Substitutions in a minibinder against a DUF2283 domain-containing protein

The binder covered a largely hydrophobic surface of the DUF2283 domain-containing protein, formed by several strands and an adjoining helix, with acidic residues along one edge. The 81-residue starting design reached it mainly through its second and fourth helices. Nothing here was measured: structures and outcomes alike were computed.

Target sequence: MKTCYDKEVDVLLIKLSNDKPEYGEDIGEGVIVHFSKEKLPVEIEILGAKRYLVTWLEQALEVSPDKKRLANLLSTTTS

Starting design: PPWSRRSRRRRRARRYRRRGSSLSARRLREIHRSLARVALRLLPKPHQRLVRRSARLAERARSPRSVRVAAKRLILLFIAA

A model of the two together, with the target as the first chain:
């Protein structure tokens, strides 16, 4: 699993497998899930990732056992 | 130059199926289940309890909006990992 942030367009990409993405589904709030031709999820694309941080920070604190990773993300994007 | 604007559009627009289907709660639940299966394979064991919790939220949700909340929580686990 690899995570890639593109500052120029404010997009966070999460690659779940090496399979080629064929189509995507917009599931709301700027989150697009990309699938292979076999309908397996291969990438998650998050548009407007900076705006998203405030909203998901509260939820990530509930679901993340390690707040340190979250703080690292905030430091690299807000600094 | 119109050619550079056209180039950027091609790379970004070519593989989307955006909102063309009104995503039902059932469809969103199917997507969430597929993501949850991947999360259980890729994420460390401490996250798996949270993955299962998000799956229960998606299964019990009655509206597409509620399923999206569960999906967002699951995706946050991928981000935090």
């Amino acid at each position: 699993m690899k995570t890639c942030y593109d500052k120029e367009v404010d997009v966070l990409l999460i690659k779940l497998s090496n399979d080629k993405p064929e189509y995507g589904e917009d599931i709301g709030e700027g989150v697009i899930v990309h699938f292979s031709k076999e309908k397996l999820p291969v990438e998650i694309e998050i548009l407007g990732a900076k705006r998203y941080l405030v909203t998901w920070l509260e939820q990530a604190l509930e679901v993340s056992p390690d707040k340190k990773r979250l703080a690292n993300l905030l430091s690299t994007t807000t600094s | 130059p119109p050619w550079s604007r056209r180039s950027r559009r091609r790379r970004r627009a070519r593989r989307y199926r955006r909102r063309g289907s009104s995503l039902s709660a059932r469809r969103l639940r199917e997507i969430h289940r597929s993501l949850a299966r991947v999360a259980l394979r890729l994420l460390p064991k401490p996250h798996q309890r949270l993955v299962r919790r998000s799956a229960r939220l998606a299964e019990r949700a009655r509206s597409p909006r509620s399923v999206r909340v569960a999906a967002k929580r699951l995706i946050l686990l991928f981000i935090a990992a």

Each mutant was made from, and compared with, the reference, meaning the best design up to that point. All substitutions were in the binder.

The L77→D mutant was predicted to bind worse than the starting design. Neither side chain made steady contact with the target, but the binder shifted. Aspartate is a poor helix former and may have unsettled helix 4.

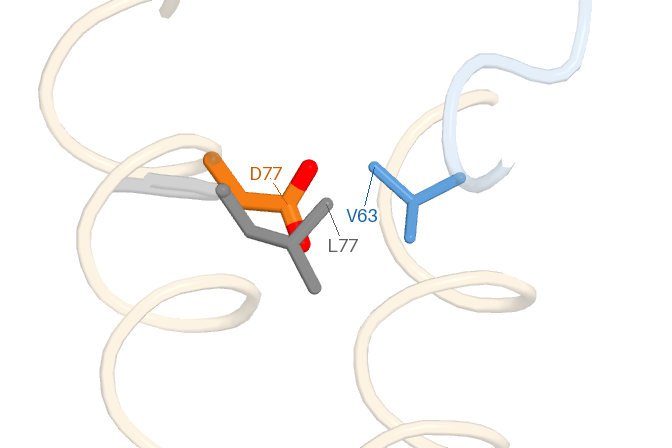
L77→D near target V63, with the old side chain gray, the new one orange and the target blue. Throughout, dashed lines are the polar contacts of just the one model drawn; a bond that most other predictions lack is treated as absent in the text.

With L76→F, computed binding stayed about the same. This helix 4 leucine lay against target W56, and phenylalanine also reached target L57 and A60. The wider contact brought no clear benefit, so leucine was kept.

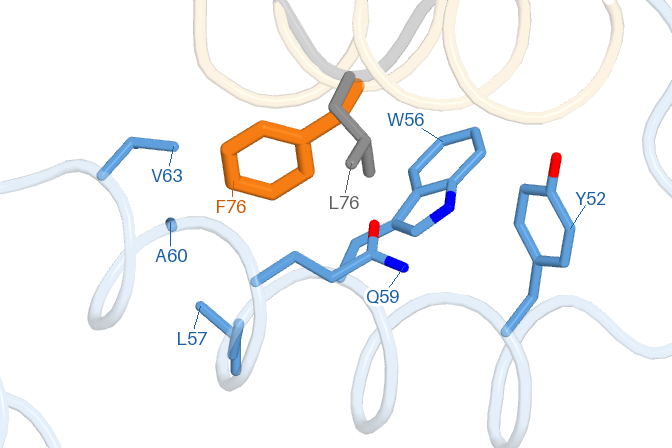
L76→F with target W56, L57 and A60.

F78→N decreased predicted affinity. From helix 4, the ring had touched target M1, I14, L16 and I44, whereas asparagine reached only M1 and I14. A small polar group probably suited this hydrophobic patch poorly, and new contacts from helix 3 of the shifted binder did not compensate.

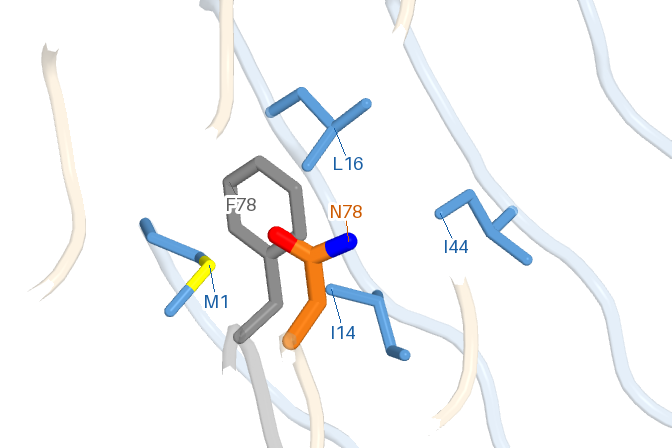
F78→N with target M1, I14, L16 and I44.

Combining L23→Y with F78→M left predicted affinity about level, and neither was retained. Loop position 23 lost target I27, while methionine kept target M1, L16 and I44. The binder moved and its I79 took up target I14, possibly making up for the missing ring.

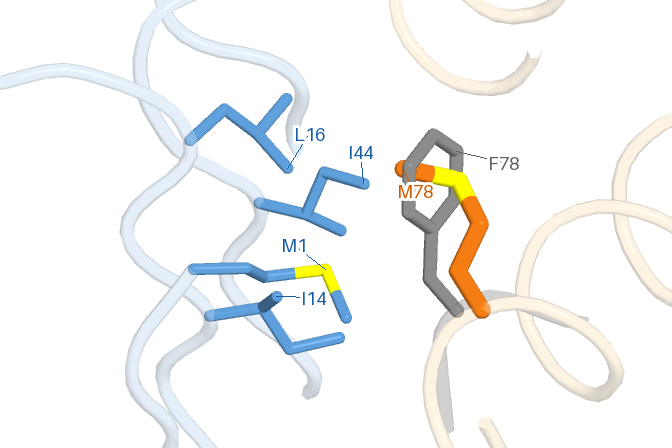
F78→M with target M1, I14, L16 and I44.

V38→F, in helix 2, was disfavored by the calculation. Both side chains met target L16 and P41, but the binder was displaced, suggesting too little room for a ring.

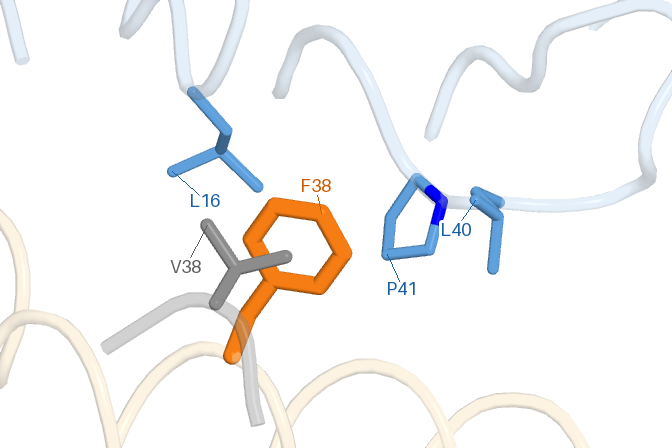
V38→F with target L16, L40 and P41.

The mutant carrying L76→H and F78→W was expected to be a weaker binder. Histidine kept target W56 and added Y52 and T55, while tryptophan lost target I14 as the binder shifted. Either histidine's polarity or tryptophan's bulk could have been responsible.

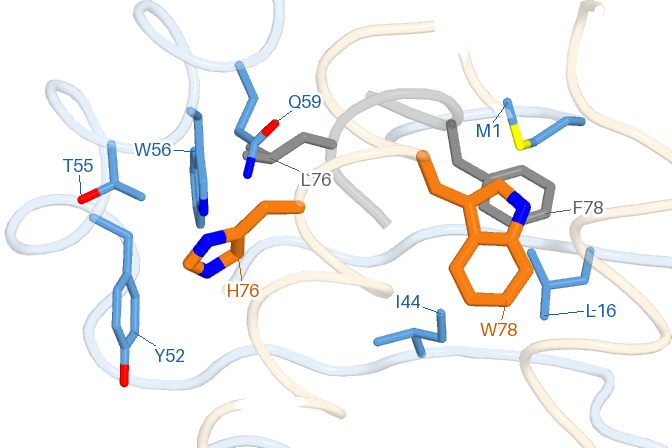
L76→H and F78→W with target L16, I44, Y52 and W56.

Computed binding went up with S21→P, and this mutant became the reference. Neither loop residue steadily touched the target, but nearby binder R18 gained a salt bridge to target E25. Proline restricts the backbone and may have held the loop in a more suitable shape.

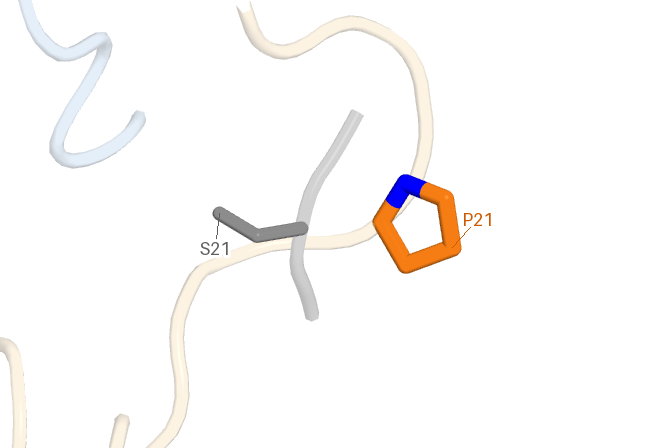
S21→P, with the old binder overlaid on the new pose and no target residue near enough to draw.

L35→S was predicted to bind worse. This helix 2 leucine had rested on target V33, P41 and I44, whereas serine only grazed the first two. It probably left these nonpolar side chains poorly covered, despite contacts gained by helix 4.

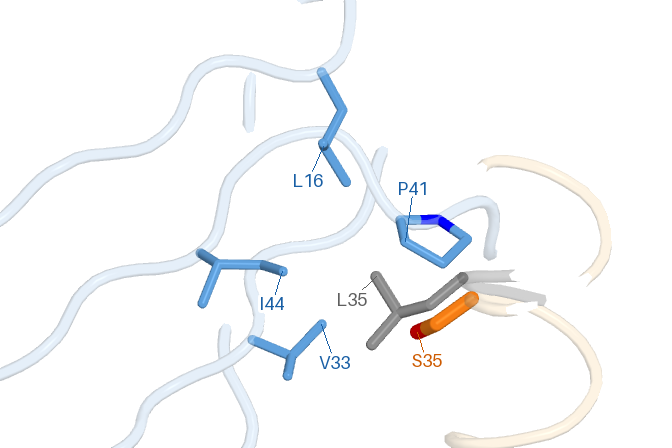
L35→S with target V33, P41 and I44.

Predicted affinity decreased with R19→L. Neither side chain at this loop position had a steady target partner, yet the salt bridge from binder R18 to target E25 disappeared, suggesting an indirect effect through the loop.

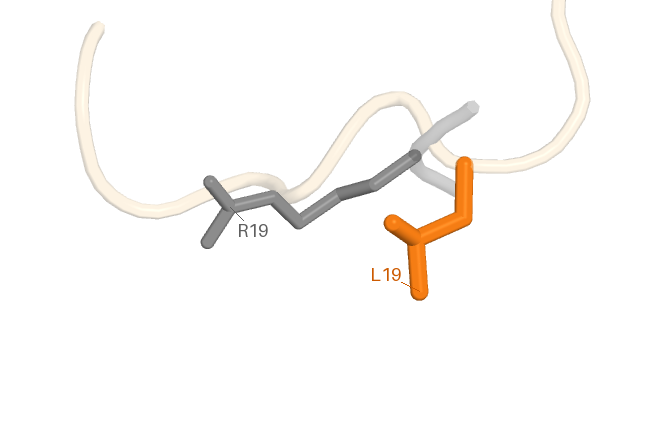
R19→L, with no target residue near enough to draw.

K72→F together with A80→L was favored by the calculation, and both helix 4 substitutions joined P21 in the reference. Lysine had formed a salt bridge with target E29 and touched target Y52 and W56. Phenylalanine gave up the charge pair but kept these neighbors, added target I27 and V31, and made a backbone hydrogen bond to target Y52. Alanine had only brushed target L73, while leucine settled against both L73 and T77. The binder shifted, bringing its R68 to target I27 and its V69 to target W56, and its R18 lost the bridge to target E25. Broader hydrophobic contact plausibly outweighed the lost salt bridges, though this mutant did not separate the two contributions.

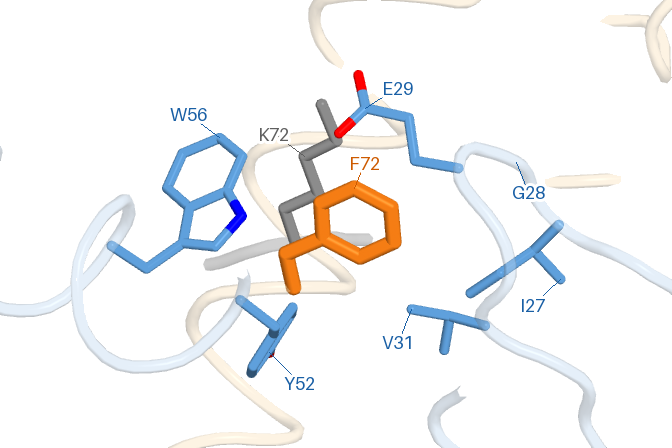
K72→F with target I27, E29, V31, Y52 and W56.

With V69→Y and I79→R, both in helix 4, computed binding went down sharply. Positions 69 and 72 lost target W56. Isoleucine had nestled among target L12, I14, Y52 and L53; arginine kept only L12 of these, reaching instead to target W56 and L73 and hydrogen bonding to target T76. Putting a charge into a hydrophobic site was a likely cost, although tyrosine may have contributed.

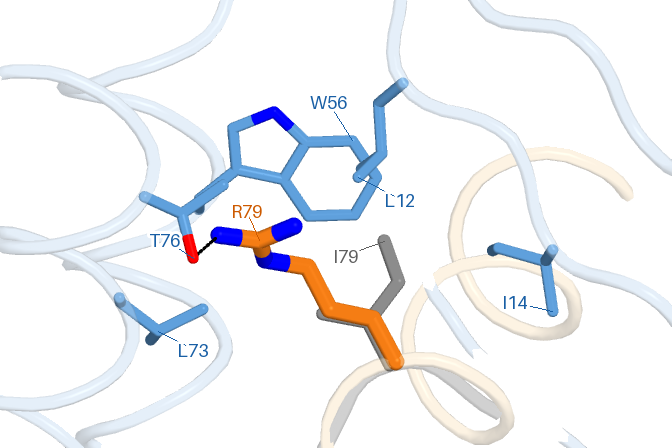
I79→R with target L12, I14, W56, L73 and T76, the old binder overlaid on the new pose.

S34→A made little difference to predicted affinity and was not adopted. Both small helix 2 residues touched target P41, so the hydroxyl appeared dispensable.

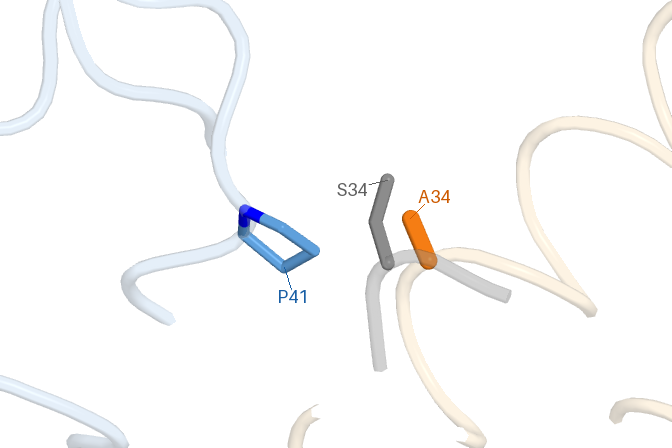
S34→A beside target P41.

The mutant with L50→K and V69→Y was predicted to bind about as well as the reference, which stayed in place. In helix 3, lysine hydrogen bonded to the backbone of target V63, where leucine had lacked a steady partner. Tyrosine kept target W56 and hydrogen bonded to target Q59. Its tolerance here pointed toward I79→R as the main cause of the earlier drop, without proving it.

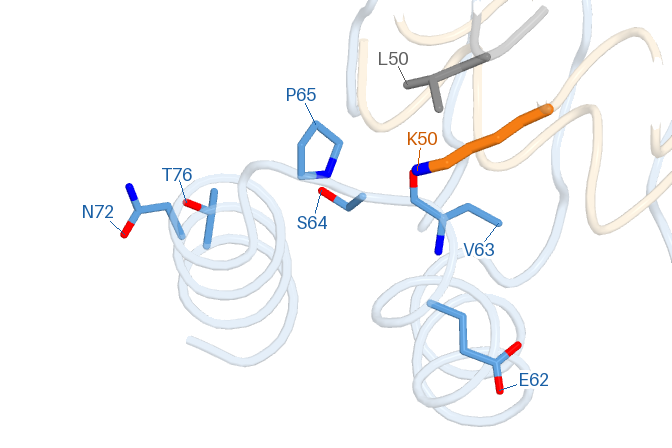
L50→K with target E62, V63 and S64.

F78→W alone was disfavored by the calculation. Tryptophan retained target L16 and I44 but lost M1 and I14. Despite its larger ring it covered less of the patch, suggesting that shape mattered as well as hydrophobicity.

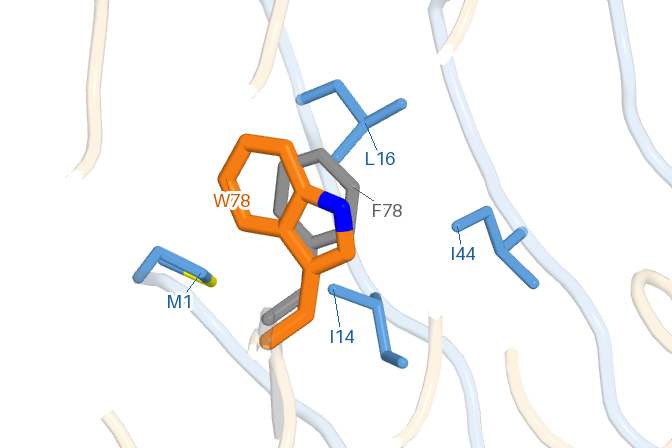
F78→W with target M1, I14, L16 and I44.

Pairing W3→E with F78→M lowered computed binding. Loop position 3 lost a faint contact with target K15, and methionine lost target I14 and I44. The binder shifted, and its V69 and F72 also shed contacts. Methionine had been tolerated earlier, so the difference could have come from glutamate or from the changed reference.

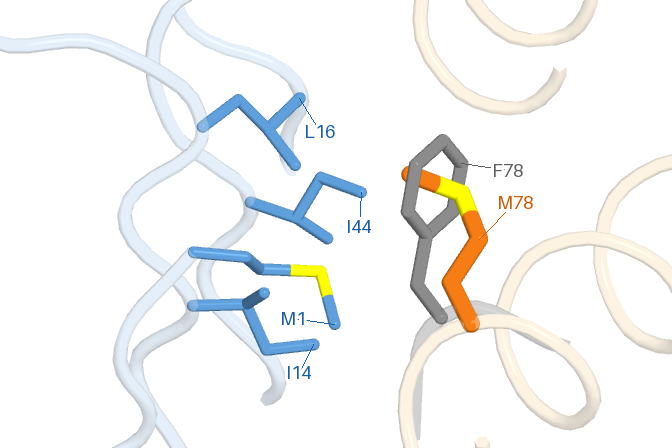
F78→M with target M1, I14, L16 and I44.

The L23→A and L80→K mutant was expected to be a far weaker binder. Alanine no longer reached target I27, lysine left target L73 and T77, and the binder moved. Losing the I27 contact had been tolerated in the mutant containing L23→Y, which cast more suspicion on the charge at position 80, but neither substitution was tested alone.

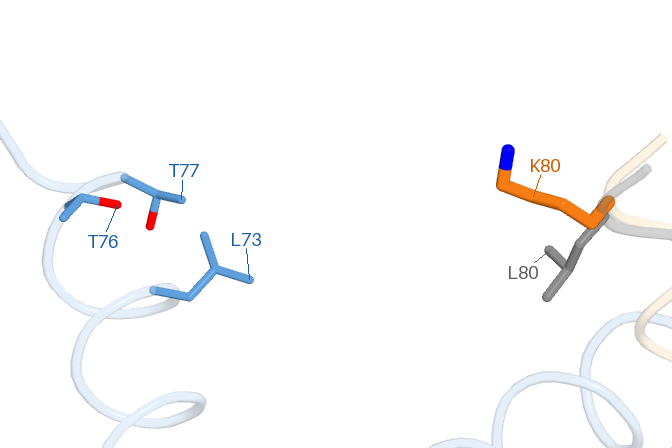
L80→K with target L73, T76 and T77.

L50→R plus F72→L decreased predicted affinity. Arginine gained a salt bridge and a hydrogen bond with target E62. At position 72, leucine kept target E29 and V31 but lost I27, Y52 and W56, a loss that apparently outweighed the new polar contacts.

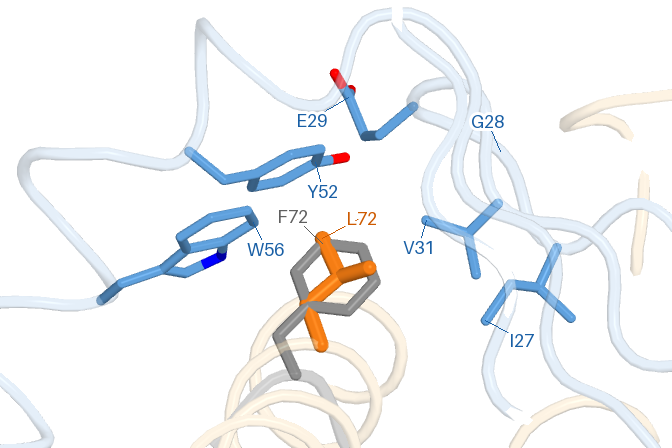
F72→L with target I27, E29, V31, Y52 and W56.

Y16→F with F72→L was predicted to bind worse. Loop residue 16 moved from target H34 to D26 as the binder shifted, and leucine again reached only target E29 and V31. The same loss in two different pairings suggested that the ring at position 72 mattered.

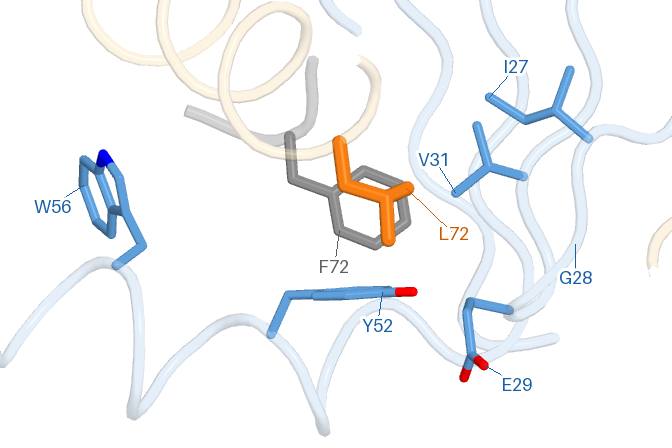
F72→L with target I27, V31, Y52 and W56.

The best design overall carried S21→P, K72→F and A80→L. It was predicted to bind far better than the starting design, and its interface was modelled with confidence.

Final design: PPWSRRSRRRRRARRYRRRGPSLSARRLREIHRSLARVALRLLPKPHQRLVRRSARLAERARSPRSVRVAAFRLILLFILA

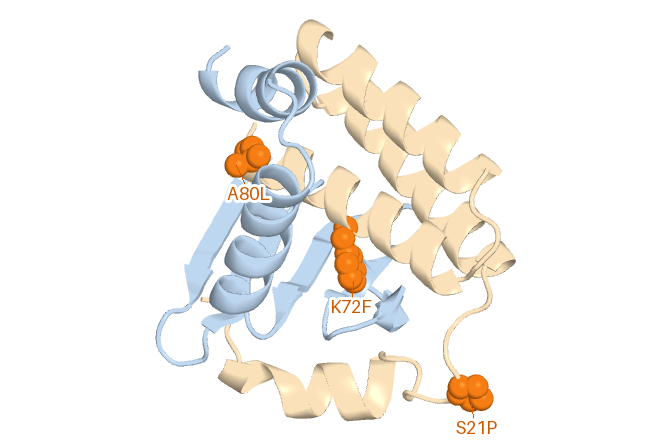
The final complex, with the target pale blue, the binder pale orange and the changed side chains as orange spheres.

Against this target, the predictions favored closely fitting hydrophobic side chains on two binder helices. On helix 4, these were an aromatic F72 spanning target I27, V31, Y52 and W56, F78 over target M1, I14, L16 and I44, and aliphatic I79 and L80, although the evidence for positions 72, 79 and 80 came from paired substitutions. On helix 2, they were L35 and a compact V38 around target P41, alongside I31, which was never varied. Proline was favored at loop position 21, as was keeping R19. Extra contacts from positions 50, 69 and 76 brought no clear gain. The predictions argued against small polar residues at 35 or 78, aspartate at 77, larger side chains at 38 or 78 and, less directly, leucine at 72 or positive charges at 79 and 80.